Minibinder variants against mouse mucosal pentraxin

The target is mucosal pentraxin from Mus musculus: QTDMKGKAFIFPQESSTAYVSLIPKVRKSLQNFTLCMKAFTDLTRPYSIFSYNTRTKDNEILLFVENIGEYMFYVGNLVAIFKAPTNLPDPVRICVNWESVSGIAEFWLNGKPLGRKGLNKGYTVGGDAMIIIGQEQDSFGGNFDAKQSFVGEIWDVSLWDHVVPLEKVSDSCNNGNLINWQALNYEDNGYVVIKPKLWP

The starting minibinder is: GHEEAKAQIQADLAVLGDQFKEWKKKNDNEKIFKQFKEKYRKVQGMLVRLIDYPGVENEAELIADMRQGLVELEELLQQ

Computed backbone of the complex, before any changes:
Amino acid sequence: QTDMKGKAFIFPQESSTAYVSLIPKVRKSLQNFTLCMKAFTDLTRPYSIFSYNTRTKDNEILLFVENIGEYMFYVGNLVAIFKAPTNLPDPVRICVNWESVSGIAEFWLNGKPLGRKGLNKGYTVGGDAMIIIGQEQDSFGGNFDAKQSFVGEIWDVSLWDHVVPLEKVSDSCNNGNLINWQALNYEDNGYVVIKPKLWP
Amino acid sequence: GHEEAKAQIQADLAVLGDQFKEWKKKNDNEKIFKQFKEKYRKVQGMLVRLIDYPGVENEAELIADMRQGLVELEELLQQ
Repeated sequence: QTDMKGKAFIFPQESSTAYVSLIPKVRKSLQNFTLCMKAFTDLTRPYSIFSYNTRTKDNEILLFVENIGEYMFYVGNLVAIFKAPTNLPDPVRICVNWESVSGIAEFWLNGKPLGRKGLNKGYTVGGDAMIIIGQEQDSFGGNFDAKQSFVGEIWDVSLWDHVVPLEKVSDSCNNGNLINWQALNYEDNGYVVIKPKLWP
Repeated sequence: GHEEAKAQIQADLAVLGDQFKEWKKKNDNEKIFKQFKEKYRKVQGMLVRLIDYPGVENEAELIADMRQGLVELEELLQQ
């Protein structure tokens, strides 16, 4: 486990080989989850921010940007789209939760809610997952496409197995019980650099 | 407006997703694989946007575009 407080993963260039796999503290099916993370990119093409695949399901959880200002949030290969205004490249703080019973996905950007949408009500997220930042998994743990790769910086990644009230988490909470930034298990591959984060 | 068409496109995407899963078991053509994934994502995104924001002026044209996208997805799996 590594205390990543104050540090970021840097993906310096477009690549089909650079990524970080995040190893959760426990592998379990999810009826609920909360994902928070921070990112900076100046990409204008599609890219993946967070990819969680199981052996049997692509896009089990995926945070993907197809068009600037549109966040595509997948659960079980179904998608909800959250629109945000963006004029200049700035770092973003993203928090999203999802609840199976209601199907509600709730998305917050930079401490402000973008809203709630219905997504895959009644579904259970599989627990035997490969979790990757830097690449989109077109198959379990692989089949990367450089034109969907992330270029920029990612930090403060946290994953909880429950719904966390996002007005509290969007400020500074980085202690997910599945992925904890201050006690992170990870493996980096290819051209990935760790440095002190550039933004407070 | 076009609620029945949107429901049918959603069902067709689900069928194509299942067919693609079976196609992957028998095929390793990376170019077709990537073309399918990209087109599938685009059609799926178009559908979700129209479900979320119905009644746009060109809705019938967007539905036709999605149907054409479905035809192209079917054709990719036949190669």

All structures and binding outcomes here are computed predictions, not experimental measurements.

Now, when it comes to K21M with K37R, predicted binding stays about where it was. Binder M21 only grazes target T56, K57 and D58. Binder R37, on helix 2, keeps the lysine's salt bridges to target D58 and D138 and adds one to E136. The extra bridge brings the pair no net benefit, and the starting design stays.

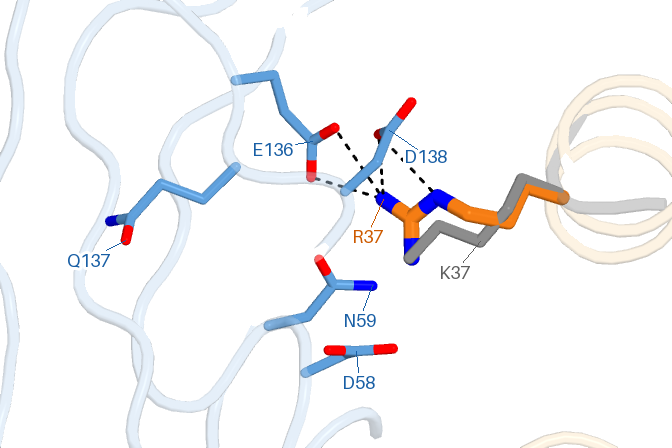
K37R near target D58, E136 and D138, with the old side chain gray, the new one orange and target residues blue. These views use one predicted model apiece and draw its polar contacts as dashes; the text counts only contacts that most of the models share.

Bottom line on K21M with K34R: slightly improved predicted binding. On helix 1, M21 now rests against target T56 and D58, where lysine only brushed T56. On helix 2, R34 makes little contact, like the lysine before it. Closer packing by methionine may explain the gain, but neither swap is tested alone. Both carry forward.

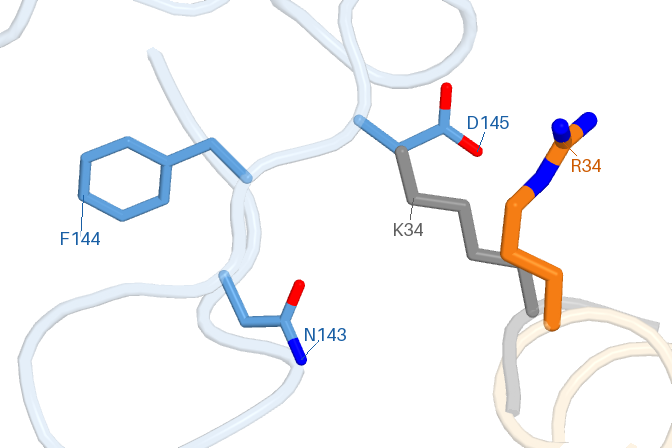
K34R beside target N143, F144 and D145.

Our model suggests that E30Q has little effect on recognition of the target. Acid and amide alike only skim target N143 from helix 2, so the charge seems unimportant here. E30 stays.

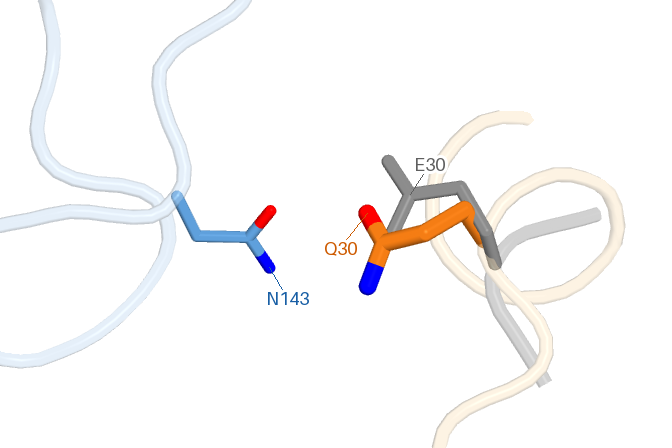
E30Q beside target N143.

Mutant A14I shows slightly enhanced predicted binding. The helix 1 alanine has no lasting contact, whereas isoleucine reaches target L78. The larger hydrophobic side chain probably helps by covering some of that leucine, and the swap is kept.

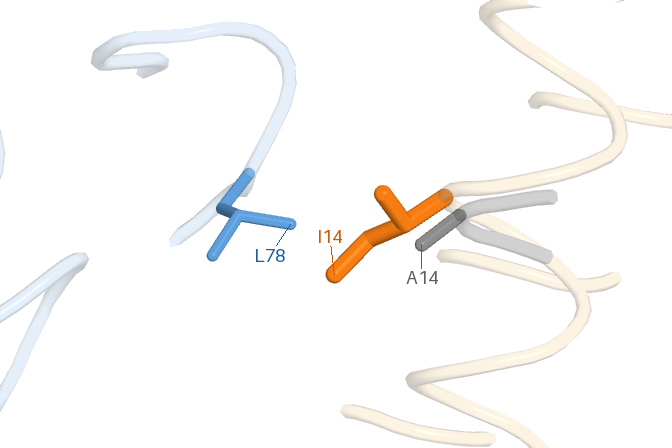
A14I beside target L78.

Following R34T with R49N, the target is expected to be bound worse than by the best design so far. In that design's model, R34 has settled into salt bridges with target D138 and D145 and a hydrogen bond to N143, none of which threonine makes. Farther along helix 2, N49 gives up arginine's bridge to target E70 and its packing against I81. Shortening and neutralizing two side chains that face acids plausibly causes the loss, though their shares cannot be separated. Both swaps are dropped.

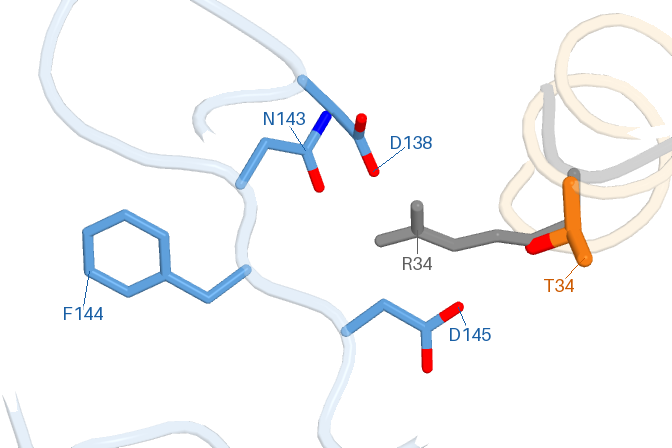
R34T beside target D138, N143, F144 and D145.

Now, when it comes to F33I, modelled binding gets better. Phenylalanine on helix 2 lies against target D138 and N143, while isoleucine contacts only D138. Binder E30 now meets N143, K37 trades its bridge to target D138 for one to E136, and R34 loses its bonds to D138 and N143. The smaller side chain may fit this polar loop more easily, but these mixed changes give no clear cause. I33 carries forward.

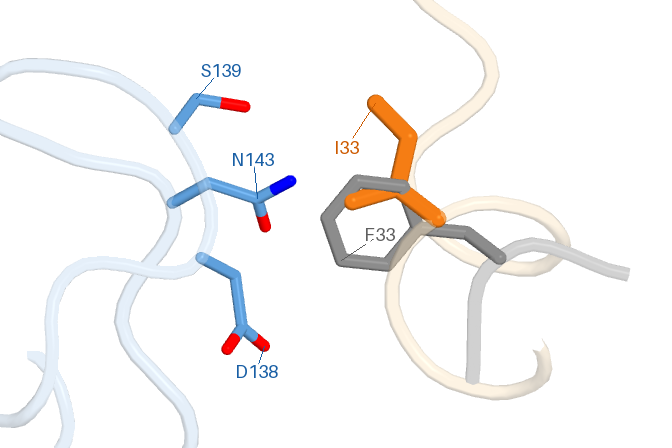
F33I beside target D138, S139 and N143.

Bottom line on M21E with K31E: poorer predicted binding. Methionine's packing against target T56, K57 and D58 gives way to a negative charge near D58, and binder K24 loses its bridge to that aspartate. Position 31 has no stable target contact in either form, so repulsion at 21 is the likelier cause, although it is not isolated. Neither swap is kept.

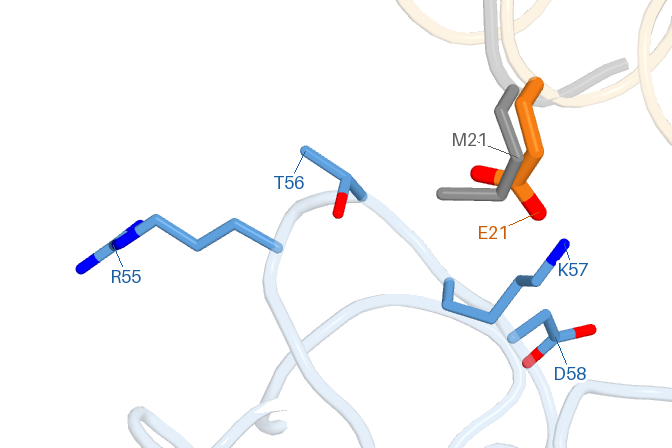
M21E beside target R55, T56, K57 and D58.

Our model suggests that F20L leaves recognition of the target about the same. Both side chains only brush target D58 from helix 1, so the aromatic ring appears to contribute little to the interface. F20 stays.

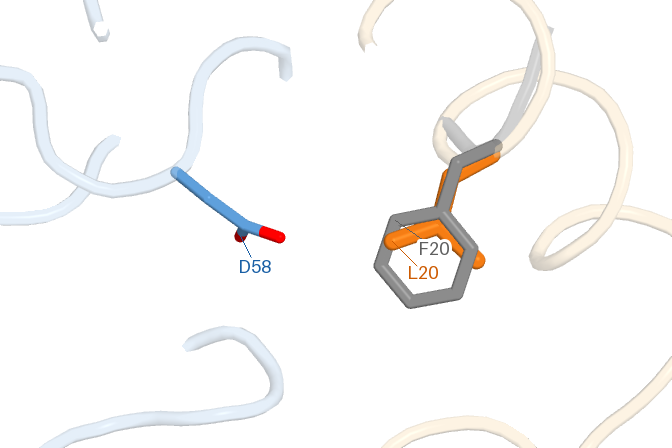
F20L beside target D58.

Mutant K24N shows slightly diminished predicted binding. From helix 1, lysine links two target loops through a salt bridge to D58 and a hydrogen bond to the D138 backbone. The shorter, neutral asparagine offers a hydrogen bond to target S139, apparently an incomplete replacement. K24 is retained.

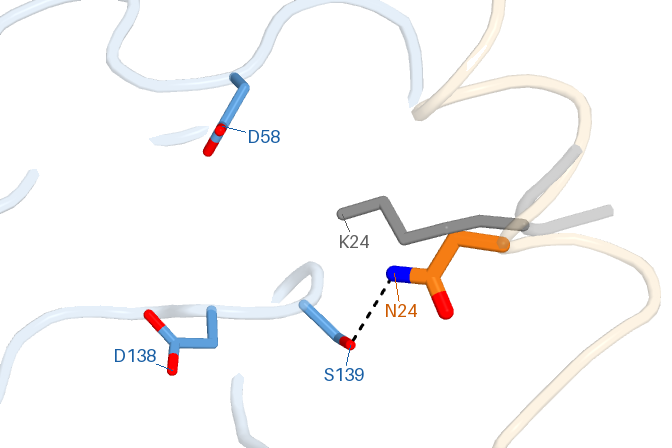
K24N beside target D58, D138 and S139.

Following Y40H, the target is expected to be bound slightly better than by the best design so far. Histidine loses tyrosine's hydrogen bond to target N77, but its helix 2 neighbors gain their own: K37 to target N59, and Q44 to target Y74. The benefit may therefore be indirect, with the smaller ring letting nearby side chains settle. H40 carries forward.

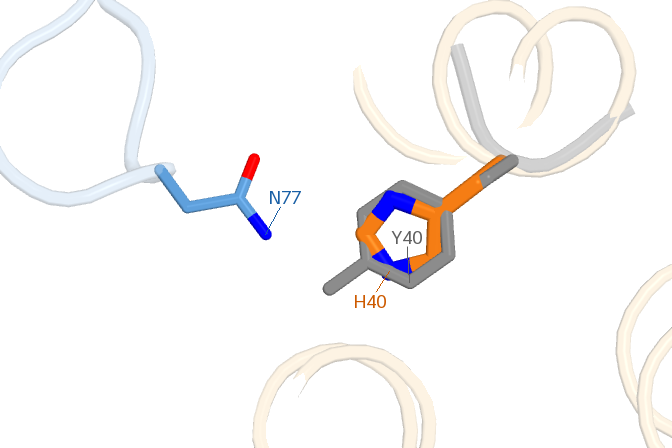
Y40H beside target N77.

Now, when it comes to R34M, computed binding holds roughly steady. Arginine bonds to the backbone of target F144 and both lies against and pairs its charge with D145, whereas methionine hardly reaches the loop. Those contacts seem dispensable, perhaps because water competes well for them. R34 stays.

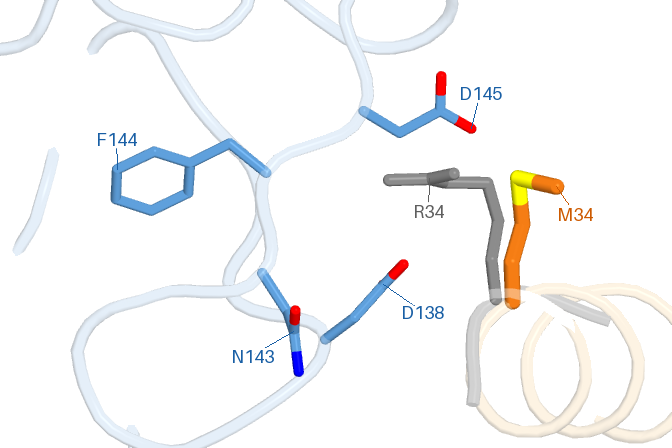
R34M beside target D138, N143, F144 and D145.

Bottom line on R34K: predicted binding essentially unaffected. Lysine still leans on target D145 but lacks the salt bridge and backbone hydrogen bond. This tolerance hints that M21 mattered more in the K21M and K34R gain, and R49N in the R34T and R49N loss, though the surrounding design differs. R34 again stays.

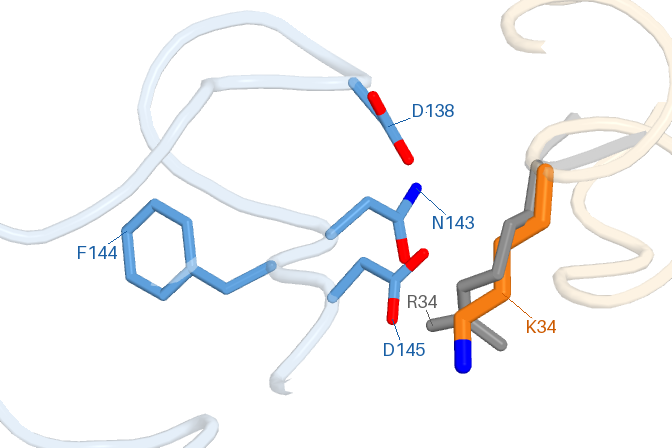
R34K beside target D138, N143, F144 and D145.

Our model suggests that K37N with R41Y severely hinders recognition of the target. Binder K37 normally bridges target D58 and E136 and hydrogen-bonds to N59, while R41 lies across target F64 and M72 and bridges E66. The mutant cannot be placed reliably on the target, so its contacts are unknown. Losing two long cations from the middle of helix 2 probably removes an anchor, but neither swap can be blamed alone. Both are discarded.

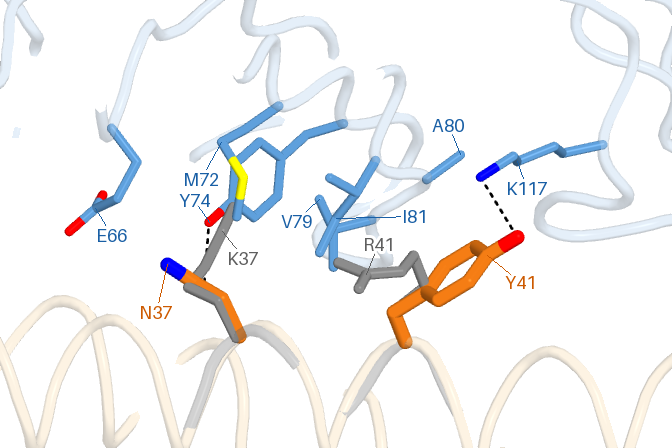
R41Y and K37N, with the old binder laid onto the new pose, near target E66, M72, Y74, V79 and I81.

Mutant I33Q shows roughly preserved predicted binding. Glutamine replaces isoleucine's packing against target D138 with hydrogen bonds to S139 and N143, while other binder residues both gain and lose polar contacts. The exchanges appear to cancel, and I33 stays.

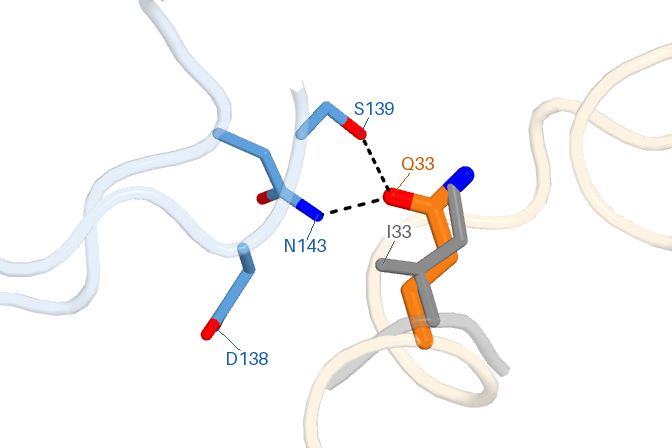
I33Q beside target D138, S139 and N143.

The best design overall carries A14I, K21M, F33I, K34R and Y40H, and is predicted to bind far better than the start, with a confidently modelled interface. Its sequence is: GHEEAKAQIQADLIVLGDQFMEWKKKNDNEKIIRQFKEKHRKVQGMLVRLIDYPGVENEAELIADMRQGLVELEELLQQ

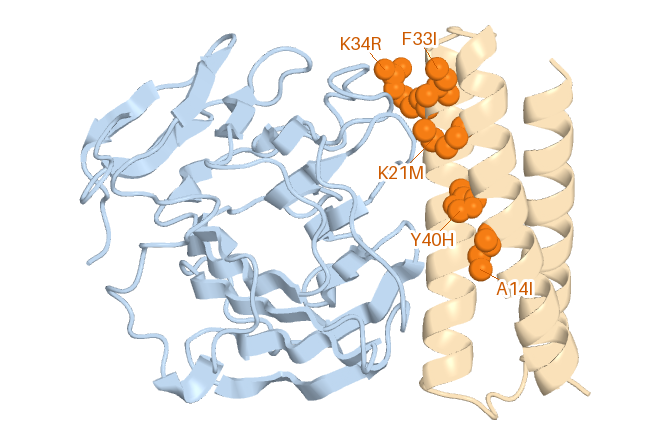
The whole final complex, with the target pale blue, the binder pale orange and side chains that differ from the start as orange spheres.

The predictions favor a binder that meets this target's acids with long, positive side chains: K24 at target D58, K37 between D58 and E136, R41 at E66 and R49 at E70. Only K24 is tested alone, so the case for the others rests on paired swaps. Hydrophobic packing complements these charges, with binder I14 against target L78 and M21 along the T56 to D58 loop. Binder V48 on target V79 and I81, the hydrogen bonds of Q44, and the bridges from D18 and D52 to target K57 and K117 also belong to the modelled interface but are never varied.

At binder position 33, the predictions favor isoleucine over phenylalanine, with glutamine about as good as isoleucine, and at 40 they slightly favor histidine over tyrosine. Positions 20, 30 and 34 tolerate the single swaps tried. The changes to avoid, as modelled, are an acid at 21 beside target D58, a short neutral residue at 24 or probably 49, and above all removing the positive side chains at 37 and 41 together.